The target is Protein yippee-like.

Target sequence: MAGVILPRFYGCYNCRKPVARHDDIVSKYFVAGHRKRAFLFSHVVNVVAGPKEDRRLITGVHMVADVHCSDCGKVLGWRYEKVYEEAHKYKEDKTVLVKYKIVKLDW

Starting nanobody sequence: EVQLVESGGGLVQPGGSLRLSCAASRFASDYLGEYWVRQAPGKGLEWVSEISWGGGRMKYPDSVKGRFTISRDNAKNTLYLQMNSLRPEDTAVYYCAAVVFTRGRKSGYTIKTYRGQGTLVTVSS

The two are predicted to dock like this:
Amino acid sequence: MAGVILPRFYGCYNCRKPVARHDDIVSKYFVAGHRKRAFLFSHVVNVVAGPKEDRRLITGVHMVADVHCSDCGKVLGWRYEKVYEEAHKYKEDKTVLVKYKIVKLDW
Amino acid sequence: EVQLVESGGGLVQPGGSLRLSCAASRFASDYLGEYWVRQAPGKGLEWVSEISWGGGRMKYPDSVKGRFTISRDNAKNTLYLQMNSLRPEDTAVYYCAAVVFTRGRKSGYTIKTYRGQGTLVTVSS
Repeated sequence: MAGVILPRFYGCYNCRKPVARHDDIVSKYFVAGHRKRAFLFSHVVNVVAGPKEDRRLITGVHMVADVHCSDCGKVLGWRYEKVYEEAHKYKEDKTVLVKYKIVKLDW
Repeated sequence: EVQLVESGGGLVQPGGSLRLSCAASRFASDYLGEYWVRQAPGKGLEWVSEISWGGGRMKYPDSVKGRFTISRDNAKNTLYLQMNSLRPEDTAVYYCAAVVFTRGRKSGYTIKTYRGQGTLVTVSS
């Protein structure tokens, strides 16, 4: 009976390498750019962070790094490296993945 | 294909401790996560502990939180479950499980789950 615990994974939209688990979503109401929905994840795998930079986001300026699929190199979202606004501190060390840049893997 | 072999089960008194081991047949570069699950007599499978590949996330259900600790020795490719303050309701067959991905032929990855044959833990006076 191997199906009692079957993790629901998302993969990279381009190569389908697994990058995040559905149960690790912290917030489903993130917005990337104007109309791009995104998820905040507490943990991601198989990504490589790019350079850290201060970036103006809708919630203020934060230090972030783009995250890339470790296999194909496509940008999938960003990681909060340092959050300067106390109200948004819960995002620190978490990763946003843009919804259209990930796909459900077999679920 | 991954083969998983559990060991370390046995008879222990309430309040005692055991450490379970799970040896894997190949290395973890394609693992997404590893689990301990258990099955008590007459019951279904119950998740007991989880560790993500890379070791950054460990999770426990309330029934074992604070008493059980999952860990991994990457050099030995071995997963451990340290069980402390054992209770009679912890009596079960304990299985390790791994979720892996395998590169598909042309265009992607397949996710597969493997489970060992289990090791019996009996907690009784």

All structures and binding effects here are model predictions, and experiments might show something different.

Step 1 makes G55T in CDR2 of the binder. The starting design has no reliable placement on the target, so the glycine has no contacts to describe. The mutation is predicted to strengthen binding, and the variant becomes the baseline, the design on which further mutations are made and judged. T55 rests against target H43. It may help through that contact, or by restraining a loop that glycine leaves flexible.

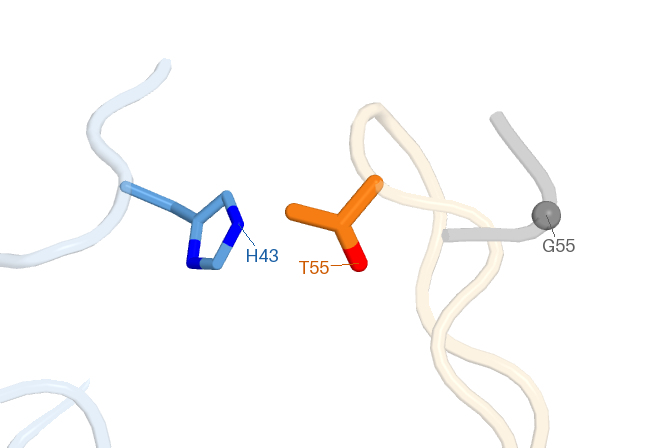
G55T beside target H43, with the old binder laid onto the new pose, the old residue in gray, the new one in orange and the target in blue. Only one of the repeated predictions is pictured each time, with dashes for its possible hydrogen bonds; a bond that most other predictions lack is treated as absent in the text.

Step 2, T55Y, puts a large aromatic ring in place of the threonine touching target H43. The variant shows essentially unchanged predicted binding, and T55 stays. Tyrosine finds no lasting partner, which suggests that replacing glycine matters more here than touching H43.

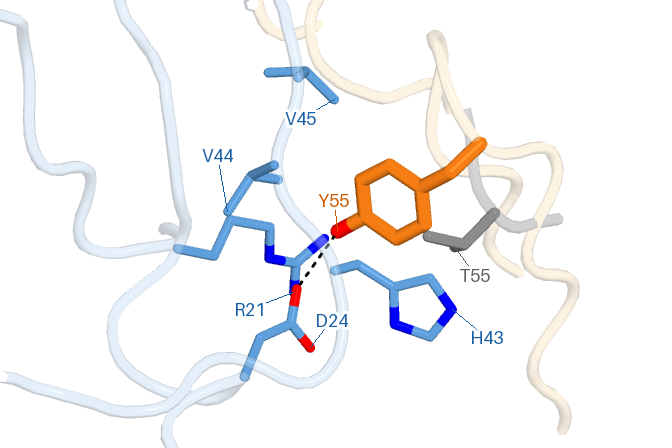
T55Y with target R21, D24, H43, V44 and V45.

Step 3 combines T55S/F101L/R103K/Y109F. Besides T55 on target H43, this involves three CDR3 residues: F101 lies against target K17 and P18, R103 forms a salt bridge with target D71, and Y109 covers target C15 through P18 while hydrogen-bonding to D71. In predicted binding, the advantage goes to the baseline, which is kept. The variant cannot be placed with confidence. Each mutation looks mild, but smaller side chains and the loss of the tyrosine hydroxyl may add up, and none can be blamed individually.

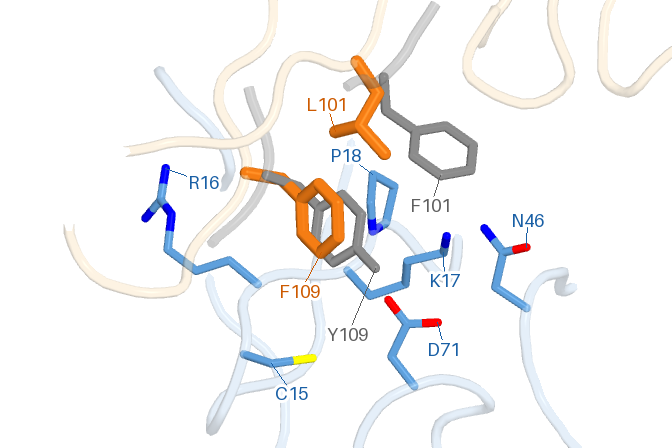
Y109F and F101L with target C15 through P18, N46 and D71.

Step 4 makes L32I/T55M/V99L/Y109N. L32 in CDR1 contacts target F9 and P18, V99 in CDR3 grazes target I5, P7 and F9, and T55 and Y109 sit as before. Against the target, the set makes for an equivalent predicted binder and is not kept. I32 retains only target F9, N109 retains only target R16, and M55 has no stable contact. Meanwhile L99 settles against target P7 and F9, and binder W53 gains target F9, P18 and A20. The added hydrophobic packing may offset the losses.

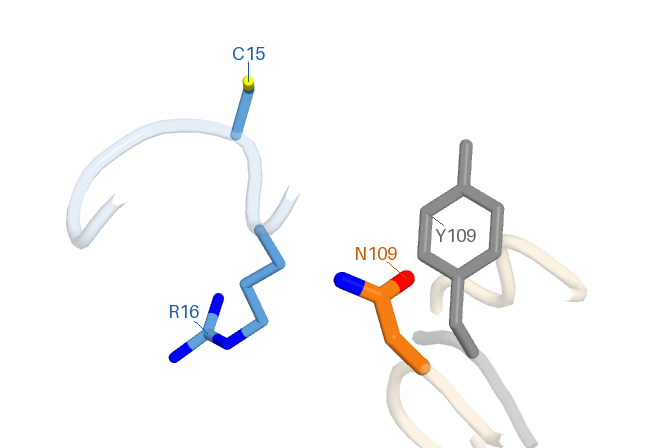
Y109N with target C15 and R16, the old binder laid onto the new pose.

Step 5, F101M, exchanges the ring lying on target K17 and P18 for a flexible nonpolar chain. The mutation leaves modelled binding about as it is, so the baseline stands. Methionine reaches the same two residues, suggesting that this contact does not need an aromatic ring.

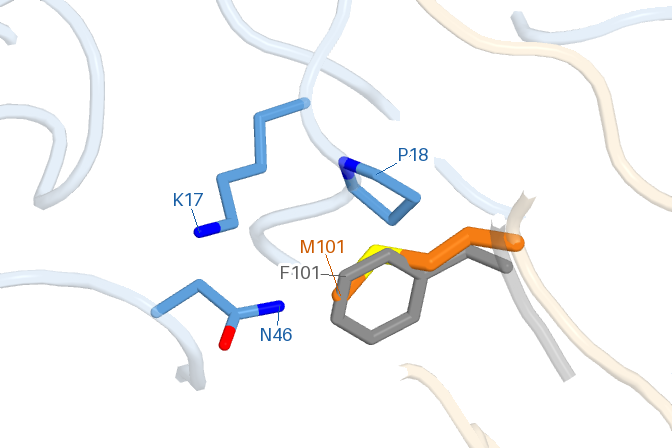
F101M with target K17, P18 and N46.

Step 6 combines E50R/K59H/V99L/F101W. In CDR2, E50 forms a salt bridge with target R21, and K59 holds a positive charge near that same arginine. V99 brushes target I5, P7 and F9, and F101 meets target K17 and P18. The variant shows far poorer predicted binding and is dropped. No dependable pose remains. Turning the attraction to R21 into repulsion is a plausible cause, though the other mutations, including the bulky tryptophan, may contribute.

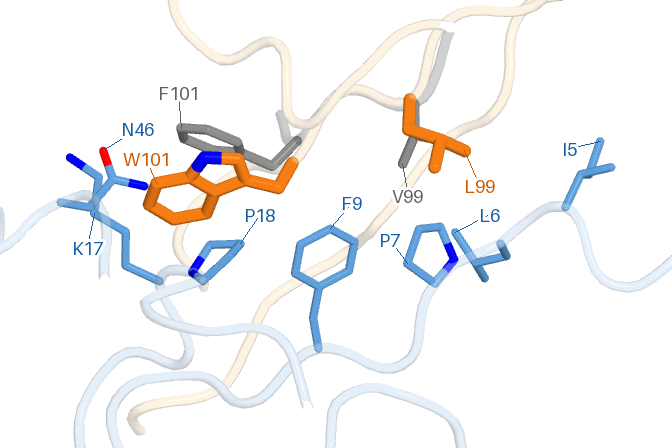
F101W and V99L laid onto the earlier pose, with target I5 through P7, F9, K17, P18 and N46.

Step 7 makes G54Q/M58K/F101M/R103K. G54 and M58 in CDR2 have no regular partners, while F101 touches target K17 and P18 and R103 pairs with target D71. Compared with the baseline, the variant has a large advantage in computed binding, and all four mutations carry forward.

Q54 lies against target V45 and hydrogen-bonds to both the backbone and side chain of target N46. M101 and K103 preserve the old contacts, and K58 makes no lasting one. Binder S52 shifts its hydrogen bond from target R21 to H43, binder T55 also bonds to H43, and binder Y35 bonds to R21. The glutamine and this rearranged polar network are a likely source of the gain, but G54Q is not tested alone.

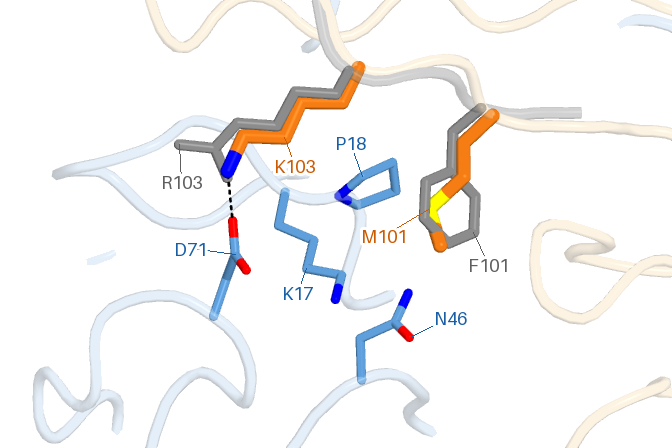
F101M and R103K with target K17, P18, N46 and D71.

Step 8, S107G, removes a CDR3 side chain that only skims target C15 and R16. This makes for a binder of about the same predicted strength, and S107 stays. Glycine still grazes C15, and binder S52 loses its bond to target H43. Neither the deleted side chain nor that bond appears decisive.

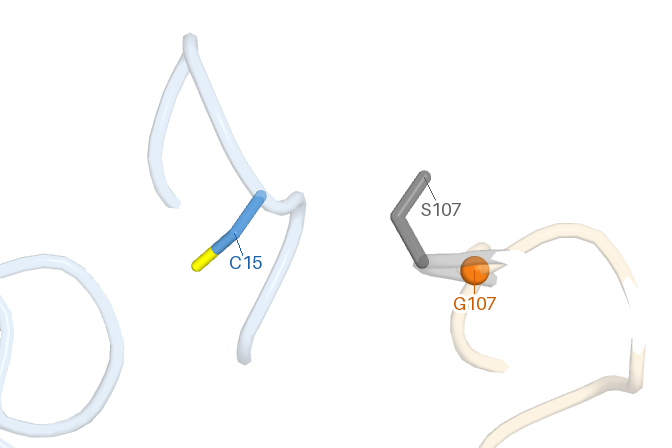
S107G with target C15.

Step 9 makes D30N/Y31V/T102Y, at two CDR1 positions and one CDR3 position that have no persistent target contact. Together the mutations strengthen predicted binding and give a new baseline. The new residues make no persistent contact either, so the contacts do not explain the gain.

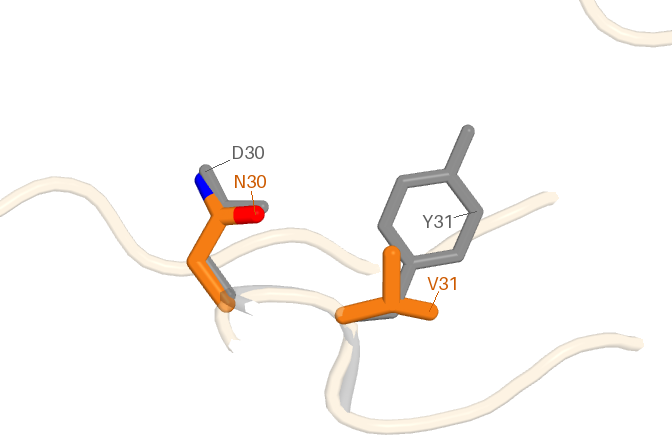
D30N and Y31V, with no target residue near enough to draw.

Step 10 combines G108W/Y109W/I111L in CDR3. G108 grazes target C15, Y109 covers target R16 through P18 and bonds to D71, and I111 sits on target F9 and P18. The variant shows about the same modelled binding and is set aside. W108 lies against target C15 and R16, W109 keeps a bond to target D71 and adds a backbone bond to C15, and L111 meets target F9 and L105. Elsewhere, some contacts appear, such as binder R57 with target H43, and others vanish, such as binder Y35 with target R21. The gains and losses may cancel.

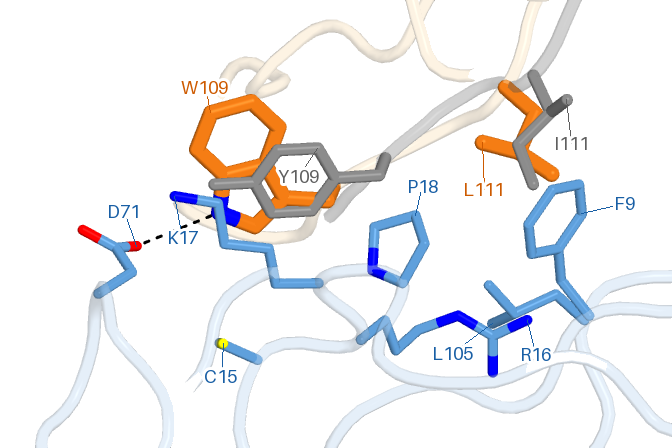
Y109W and I111L with target F9, C15 through P18, D71 and L105.

Step 11 takes I111L alone, moving the branch point of the side chain on target F9 and P18. Against the baseline, predicted binding is a tie, and I111 remains. Leucine keeps F9 but gives up P18, while binder Y35 and V37 lose target R21 and V4, respectively, and binder E50 no longer sits near target D24. This patch seems to accept either aliphatic shape.

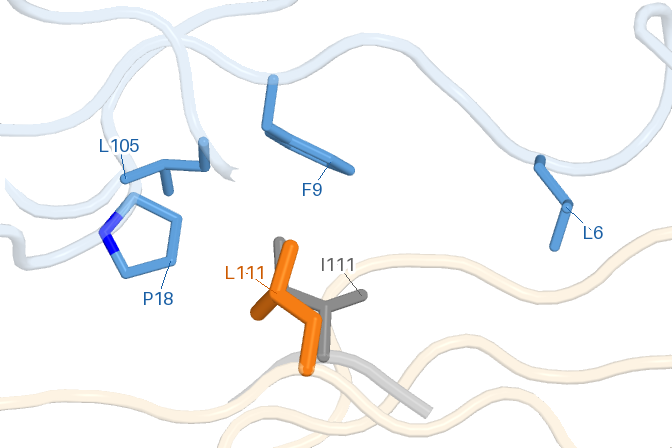
I111L with target L6, F9, P18 and L105.

Step 12, T113V, swaps a hydroxyl for a methyl in a CDR3 residue that touches target I5 and hydrogen-bonds to its backbone. The mutation makes for an essentially unchanged binder in the prediction and is not adopted. Valine cannot form that bond and only brushes I5, and binder V37 and L45 lose their contacts with target V4 and I5. These contacts near the target's N-terminus probably contribute little.

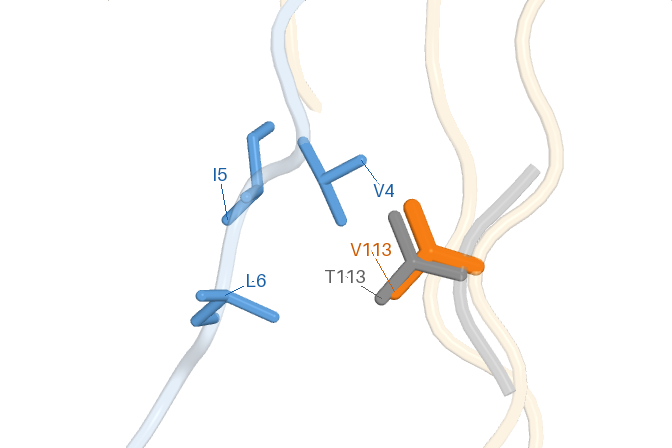
T113V with target V4, I5 and L6.

Step 13, E50K, reverses the charge of the glutamate that pairs with target R21 and lies near target D24. The mutation greatly weakens predicted binding, so E50 stays. The variant has no reliable pose. Although lysine might seem to suit D24, the attraction to R21 apparently matters more. This also fits step 6, which puts arginine at the same position.

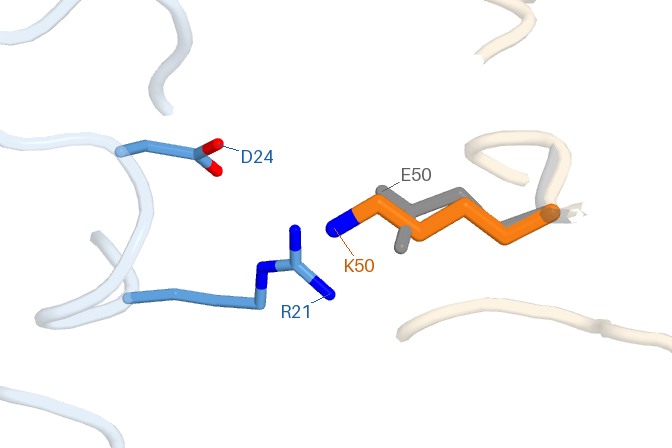
E50K laid onto the earlier pose, with target R21 and D24.

Step 14, Y109V, puts a short branched side chain where tyrosine spans target R16 through P18 and bonds to D71. The variant shows much poorer computed binding and is discarded. It cannot be placed confidently, and valine probably lacks the reach and polarity that tyrosine and tryptophan offer. Asparagine is tolerated in step 4, but it is polar and comes with new packing elsewhere that may compensate.

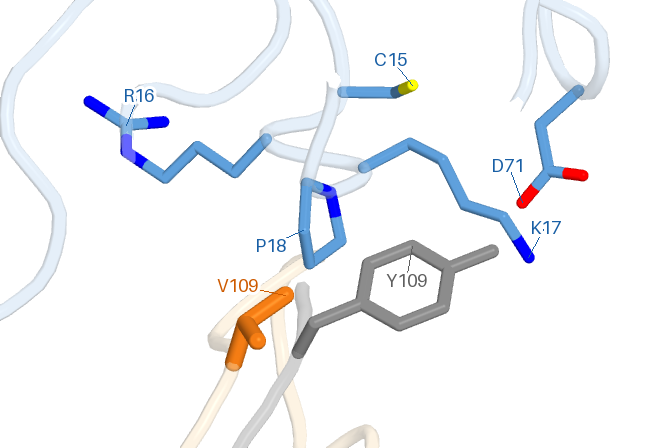
Y109V with target C15 through P18 and D71.

Step 15 makes W53G/R105S/T113A. W53 in CDR2 and R105 in CDR3 have no stable partners, while T113 holds target I5. The comparison of predicted binding ends in a tie, and the baseline is retained. G53 and S105 also lack partners, A113 grazes target L6, and binder V99 gains contact with L6. Binder Q54 and S52 lose their hydrogen bonds to target N46 and H43, which cautions against crediting those bonds alone for step 7.

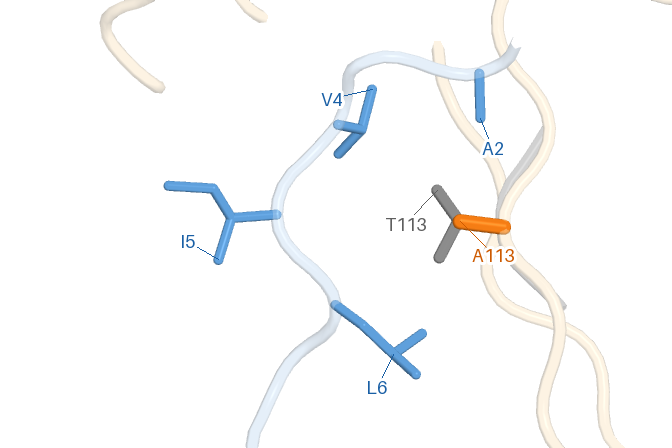
T113A with target A2, V4, I5 and L6.

Step 16, G33L, adds a hydrophobic side chain at a CDR1 position with no consistent target contact. Against the target, it makes for a better predicted binder and is kept. L33 fits against target P7 and R21. Binder Y35 moves its hydrogen bond from R21 to the backbone of target I5, binder V99 gains target F9, and binder Y109 gains target C15. Leucine likely fills space that glycine leaves empty, against the proline ring and the nonpolar part of the arginine.

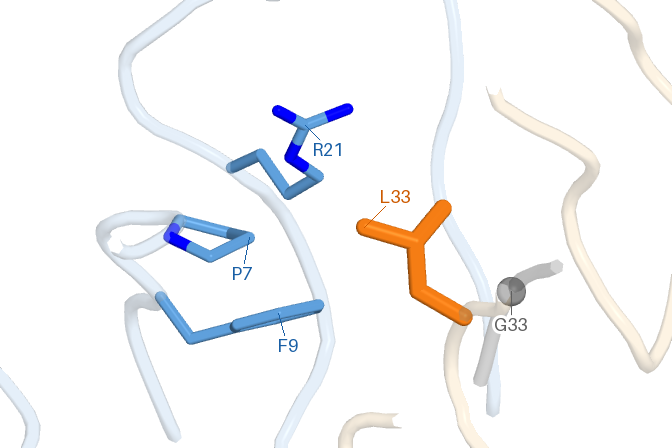
G33L with target P7, F9 and R21.

The best design overall carries D30N/Y31V/G33L/G54Q/T55 substitutions in CDR1 and CDR2, the last being G55T, together with M58K/F101M/T102Y/R103K. It has a confidently modelled interface and is predicted to bind far better than the starting nanobody.

Final sequence: EVQLVESGGGLVQPGGSLRLSCAASRFASNVLLEYWVRQAPGKGLEWVSEISWQTGRKKYPDSVKGRFTISRDNAKNTLYLQMNSLRPEDTAVYYCAAVVMYKGRKSGYTIKTYRGQGTLVTVSS

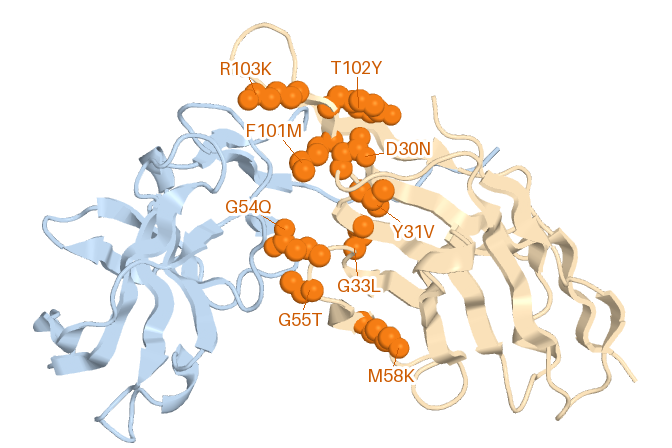
The whole final complex, with the target in pale blue, the binder in pale orange and the side chains that differ from the start as orange spheres.

For this target, the predictions favor a binder that combines hydrophobic coverage with a few well-placed polar groups. Single mutations give the clearest support for an acidic residue at binder position 50 facing target R21, tyrosine at 109 along target C15 through P18 and D71, leucine at 33 on target P7 and R21, and threonine rather than glycine at 55, where tyrosine does about as well.

Around these, nonpolar binder residues at 32, 99, 101 and 111 cover target P7, F9, P18 and L105, with some freedom of shape. Positive charges at binder 57 and 59 pair with target D24, another at 103 pairs with target D71, and glutamine at 54 reaches target V45 and N46, although their separate contributions are untested. The predictions argue against a positive charge at 50, a small nonpolar residue at 109, and assuming that several conservative mutations at contact positions are harmless together.